# Designing a minibinder for an Alicyclobacillus MEDS domain-containing protein

The target is a MEDS domain-containing protein from Alicyclobacillus.

Target sequence: MREILRGHIFYSYESLHAYIDYCSTYVLDGVKYGYRICLITSDATYTKVHERVKPQLTKEQLELIHFVPSELVYQIDDEINDEVMMQRHLGFLRPIFKLGVPVRTWSEVTSSERKGNGVEVLINWEDKVQQEIGKLWLTSVCAYEGSQLSGPTMTALLRSHEYFLTDRELVCSPLYRNEESRCYV

Starting binder: NRDVPWEDLSPEERQENLAAQLDVIAKMEAWVERKKAGDNDNSPAAKREARLLFKILQKAFGLPGL

All structures here are modeled, so every effect on binding is a prediction rather than a measurement.

## 1. Q21D and L63I

Binder Gln21, in the first helix, touches target Phe97 and hydrogen-bonds to the backbone of Gly100 and Val101. Binder loop residue Leu63 rests on target Val73 and Tyr74. What do Q21D and L63I do?

Prediction: Computed binding goes down sharply. Asp21 bonds to the target's Trp137 backbone instead, and Ile63 meets target Tyr74 and His89. The shorter, charged aspartate may disrupt the backbone bonding, though neither swap is tested alone.

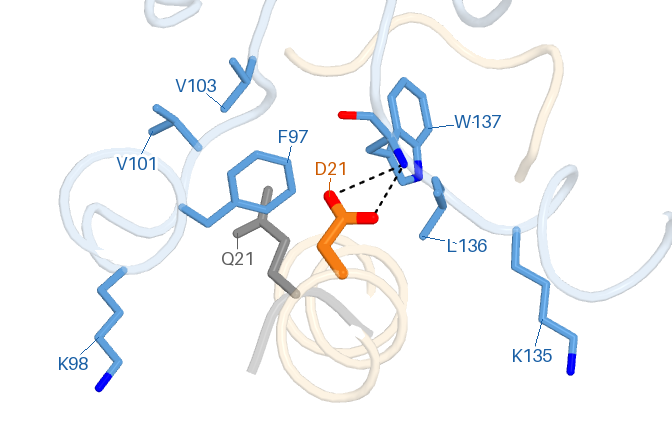
Q21D near target Phe97, Val101 and Trp137, with the old side chain gray, the new one orange and target residues blue. The close-ups each come from a single predicted structure, whose polar contacts are dashed; only those that persist from model to model count as bonds in the text.

## 2. L52P and F61N

In the binder's second helix, Leu52 touches target Val129 and Glu132, while Phe61 sits among target Ile40, His89, Phe92 and Leu93. How does a mutant with L52P and F61N fare?

Prediction: It ranks far worse and cannot be placed reliably on the target. Proline may break the helix, and asparagine probably suits the hydrophobic pocket poorly.

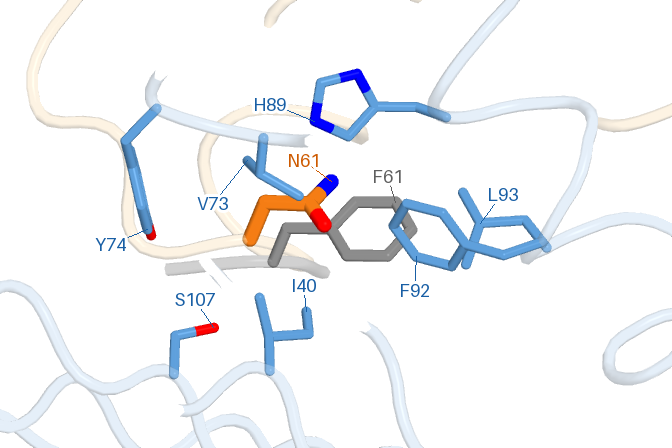
F61N with target Ile40, His89, Phe92 and Leu93.

## 3. D3N, I25K and G62L

Binder Ile25 lies against target Leu90, Leu93 and Phe97. In the binder's loops, Asp3 grazes the target and the Gly62 backbone bonds to target Tyr74. What follows from D3N, I25K and G62L?

Prediction: The mutant ranks far worse, with no dependable binding arrangement. Putting charged lysine on a hydrophobic patch is one plausible cause.

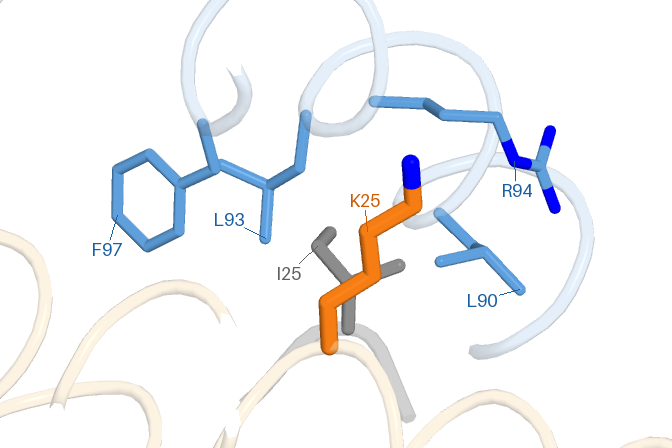
I25K, laid onto the baseline pose, with target Leu90, Leu93 and Phe97.

## 4. R48Y and K59F

On the binder's second helix, Arg48 touches target Trp125, and Lys59 touches target His8 and Ile133. What happens when R48Y and K59F make both aromatic?

Prediction: Computed binding goes up, and both swaps enter the baseline. Tyr48 meets target Lys128 and Val129. Phe59 keeps lysine's partners and adds packing against target Gly7, Leu138 and Ser140. Its ring may fill this site better, although Tyr48 could also contribute.

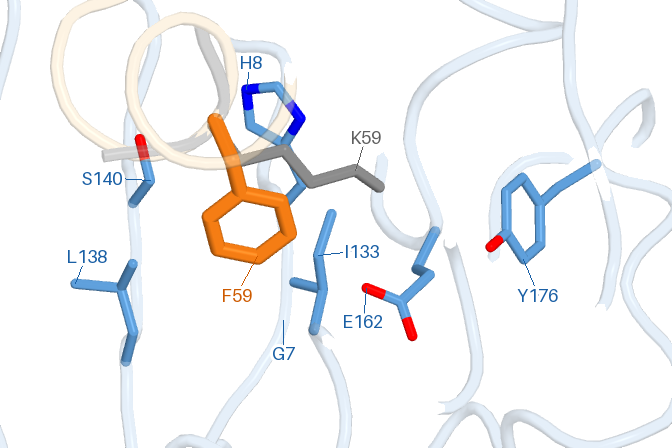
K59F with target Gly7, His8, Ile133 and Leu138.

## 5. N17V and L18K

In the binder's first helix, Asn17 touches target Trp137 and bonds to the Gly100 backbone, while Leu18 contacts target Leu99 and Gly100. Where do N17V and L18K leave the design?

Prediction: It ranks better and becomes the baseline. Val17 stays on target Trp137, and Lys18 on target Gly100. Nonpolar valine may suit the tryptophan ring, but the swaps' effects cannot be separated.

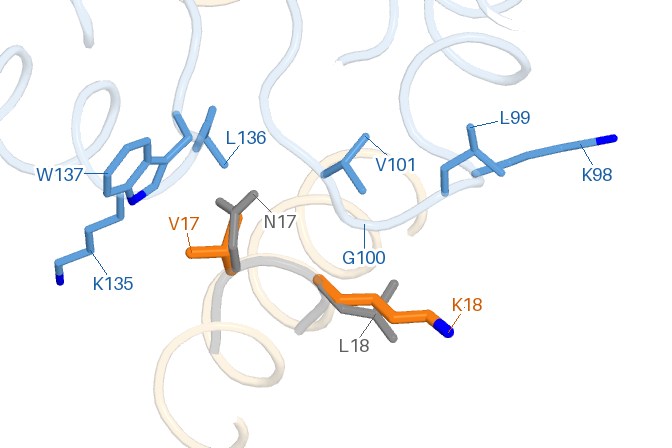
N17V and L18K with target Leu99, Gly100 and Trp137.

## 6. R14K, E33A and K55R

Binder Arg14 and Glu33 make little or no target contact. Binder Lys55, in the second helix, touches target Trp125 and Val129 and bonds to the Val121 backbone. What comes of R14K, E33A and K55R?

Prediction: Computed binding is about unchanged, and the baseline stays. Arg55 lies against target Leu122 and Val129, while the other two positions remain peripheral. The contacts gained and lost may simply balance.

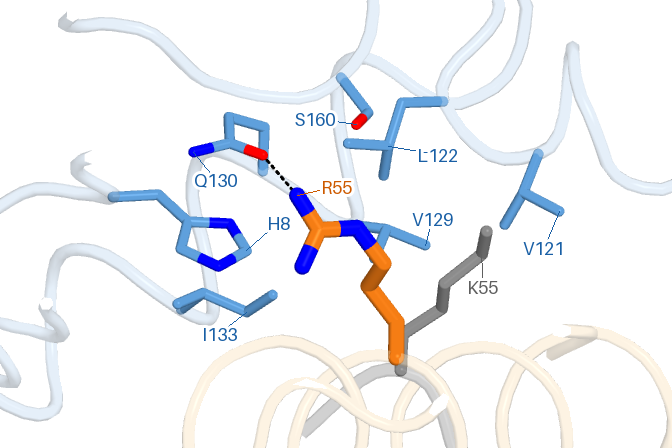
K55R with target Val121, Leu122 and Val129.

## 7. E29Q, I56Q and P64A

Binder Glu29 forms a salt bridge with target Arg94, binder Ile56 touches target Ile133 and Leu136, and binder loop residue Pro64 has no consistent partner. How do E29Q, I56Q and P64A affect the complex?

Prediction: They are predicted to destabilize it greatly. Gln29 offers target Arg94 a neutral hydrogen bond, Gln56 keeps the same hydrophobic neighbors, and Ala64 touches target Val119. Losing the charge pair and placing an amide against nonpolar side chains could both be costly.

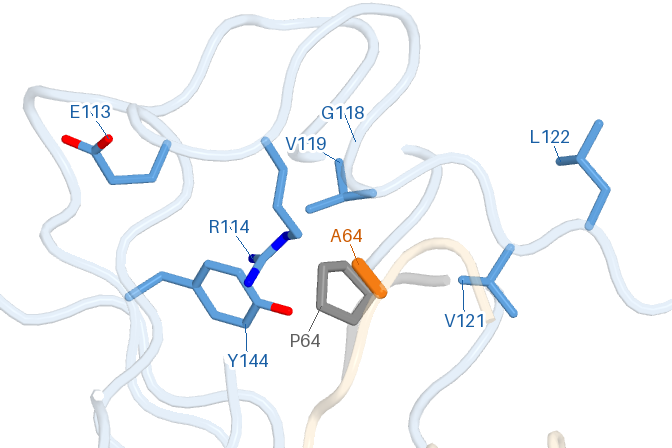
P64A with target Gly118, Val119 and Val121.

## 8. L22D, E49V and K55R

On the binder's helices, Leu22 grazes target Phe97, Glu49 has no regular partner, and Lys55 contacts target Val121, Trp125 and Val129. What is the effect of L22D, E49V and K55R?

Prediction: The swaps are predicted to stabilize the complex, and all three join the baseline. Arg55 hydrogen-bonds to target Gln130 and the Ser160 backbone, and binder Asp3 gains a salt bridge with target Arg104. Asp22 and Val49 make no lasting contact. Since mutant 6 also carries K55R without a gain, any benefit from arginine seems to depend on context.

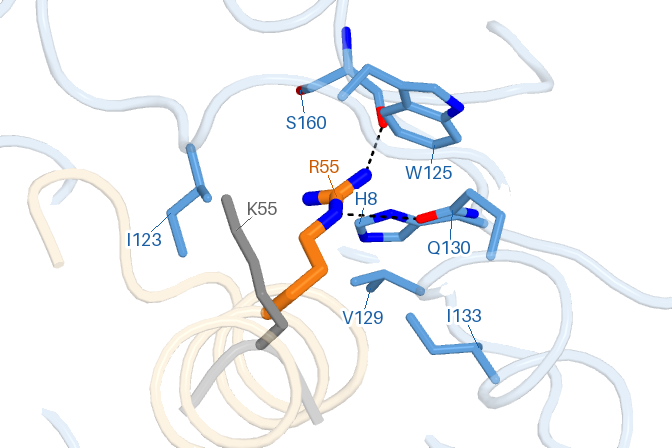
K55R with target Val129, Gln130 and Ser160.

## 9. L53M and Q58F

In the binder's second helix, Leu53 touches target Met86, and Gln58 only brushes target His8, Val121, Leu122 and Cys142. How do L53M and Q58F compare?

Prediction: The mutant ranks worse. Met53 stays on target Met86, and Phe58 presses against target His8, Leu122, Ser160 and His161. The binder's first helix loses packing against target Arg94, Phe97 and Leu136, so added bulk on one helix may unseat the other.

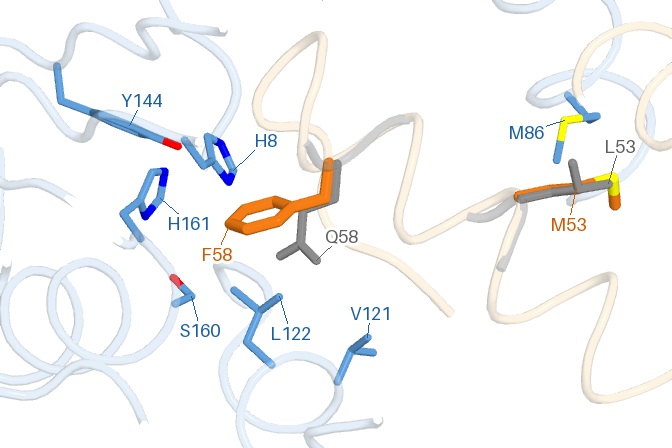
Q58F and L53M with target His8, Met86, Leu122 and His161.

## 10. V17A, R55K and F59Y

Binder Val17 touches target Val101 and Trp137, binder Arg55 bonds to target Gln130 and Ser160, and binder Phe59 nestles among target His8, Ile133 and Leu138. What do the conservative swaps V17A, R55K and F59Y bring?

Prediction: Computed binding goes down. Ala17 loses target Val101, and Lys55 turns to the backbone of target Val121, Leu122 and Asn124. Tyr59 bonds to target Gln130 but gives up Gly7, Leu138 and Thr139. The new polar contacts apparently do not repay the lost packing.

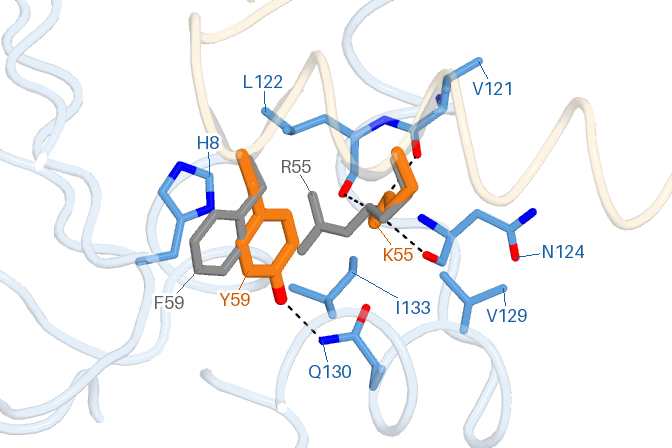
F59Y and R55K with target His8, Asn124, Gln130 and Ile133.

## 11. M28I and R55I

Binder Met28, in the first helix, spans target Met86, Leu90 and Leu93, while binder Arg55 reaches target Gln130 and Ser160. What if M28I and R55I put isoleucine at both sites?

Prediction: The pair is predicted to destabilize the complex. Ile28 no longer reaches target Leu93, and Ile55 touches target Leu122 and Val129 without arginine's hydrogen bonds. Both sites may prefer longer, more flexible side chains.

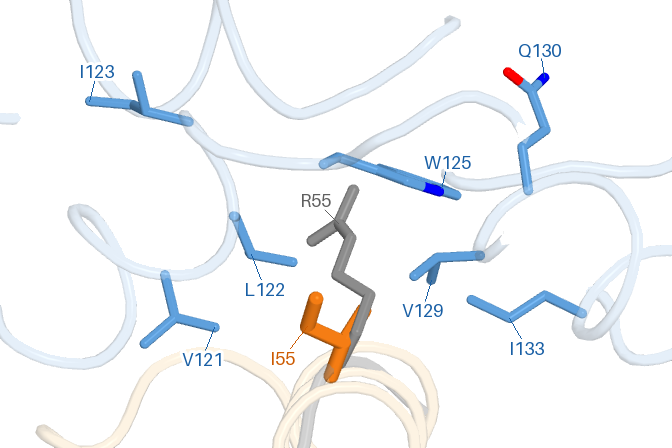
R55I with target Leu122, Val129 and Gln130.

## 12. V17I, Q21P and R55K

Binder Gln21 touches target Phe97 and now bonds to the backbone of Val101 and Leu136. Binder Val17 rests on target Val101 and Trp137, and binder Arg55 bonds to target Gln130 and Ser160. How do V17I, Q21P and R55K rank?

Prediction: They rank far worse, and the binder's placement is uncertain. Proline is the likeliest cause, since it removes glutamine's hydrogen bonds and can distort a helix.

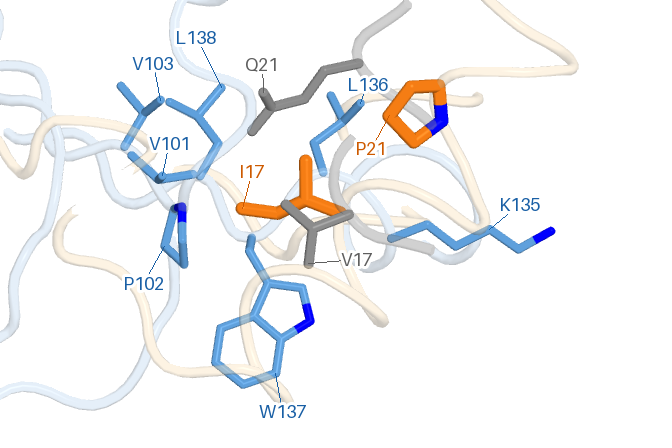
Q21P and V17I, laid onto the baseline pose, with target Val101, Leu136 and Trp137.

## 13. V17I and Q21P

Binder Val17 and Gln21 together contact target Phe97, Val101, Leu136 and Trp137. What do V17I and Q21P do with binder Arg55 left in place?

Prediction: Computed binding again goes down steeply. The binder shifts, and neither new residue holds a target contact. The drop therefore does not require R55K. Proline remains the suspect, though it is never separated from V17I.

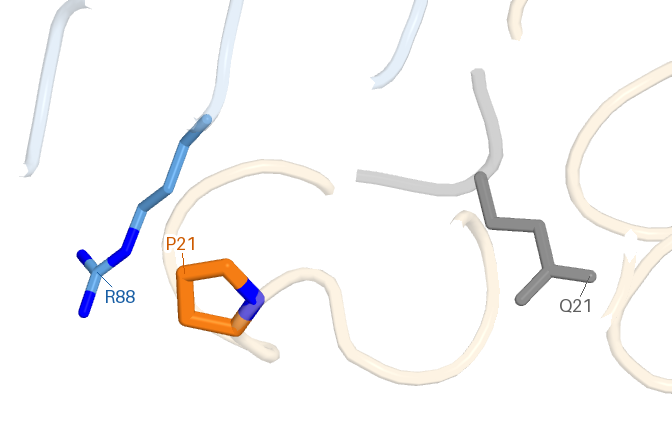
Q21P with target Arg88, with the baseline binder laid onto the mutant's pose.

## 14. I25Y and E29W

On the binder's first helix, Ile25 covers target Leu90, Leu93, Arg94 and Phe97, and Glu29 pairs with target Arg94. How does the complex respond to I25Y and E29W?

Prediction: Computed binding goes down. Tyr25 keeps only target Arg94, and Trp29 finds no stable partner. The large rings probably fit this surface poorly, and the salt bridge is gone.

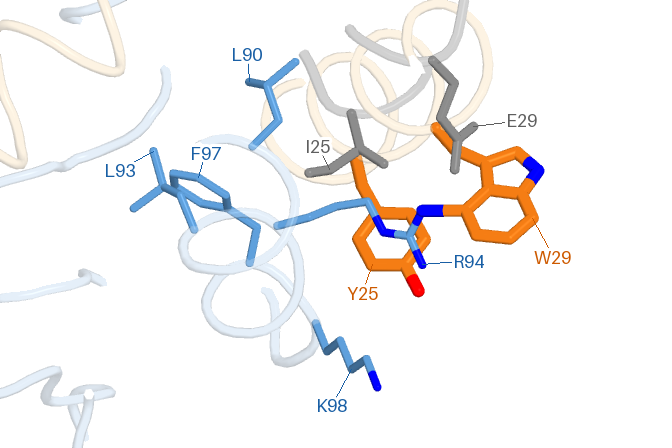
I25Y and E29W with target Leu90, Leu93, Arg94 and Phe97.

## 15. F59P and G62F

Binder Phe59 sits against target Ile133 and Leu138, with its backbone bonded to His8 and Ser140. Binder Gly62, in the following loop, skims target Tyr74. What results from F59P and G62F?

Prediction: This mutant ranks worse, and the binder changes position. Pro59 meets target Ile40, Ser107 and Cys142, while Phe62 meets target Tyr74, Glu113 and Arg114. Losing the ring and backbone bonds at position 59 may outweigh these contacts.

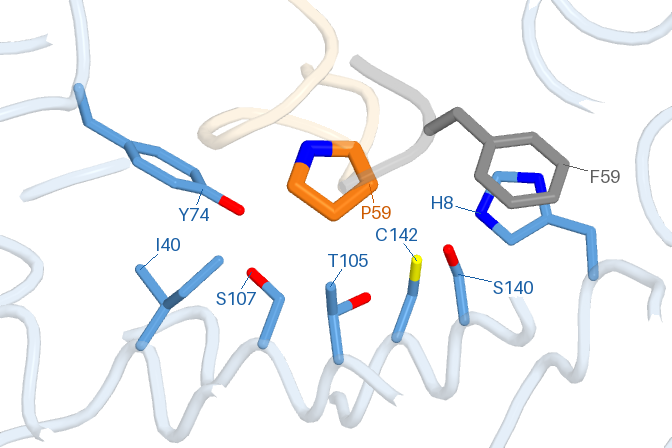
F59P with target His8, Ile40, Ser107 and Cys142.

## What this target wants from a binder

The best design is mutant 8, which ranks far better than the start and carries N17V, L18K, L22D, R48Y, E49V, K55R and K59F.

Final binder: NRDVPWEDLSPEERQEVKAAQDDVIAKMEAWVERKKAGDNDNSPAAKYVARLLFRILQFAFGLPGL

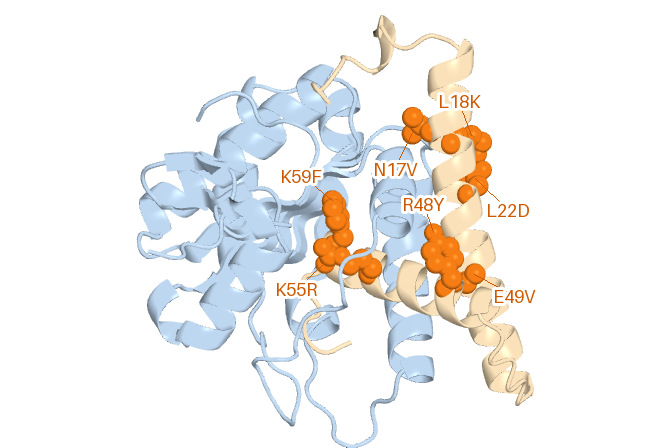
The final complex, with the target pale blue, the binder pale orange and side chains that differ from the start as orange spheres.

The predictions favor two intact helices with well-fitted hydrophobic faces, though preferences at single positions are inferred from grouped swaps. On the binder's first helix, they favor Val17 against target Trp137, and nonpolar Ile25 and Met28 across target Met86, Leu90, Leu93 and Phe97. On the second, they favor Tyr48 and Leu52 by target Val129, Ile56 against target Ile133 and Leu136, Phe59 by target His8 and Leu138, and Phe61 in the pocket around target Ile40 and Phe92.

The favored polar side chains are long enough to reach specific partners: binder Gln21 to the target backbone, binder Glu29 to target Arg94 and, depending on context, binder Arg55 to target Gln130 and Ser160.

The predictions disfavor proline in either helix, polar or charged replacements on the hydrophobic faces, and large rings at binder positions 25, 29 and 58. Extra contacts at one site can come at the expense of the fit elsewhere.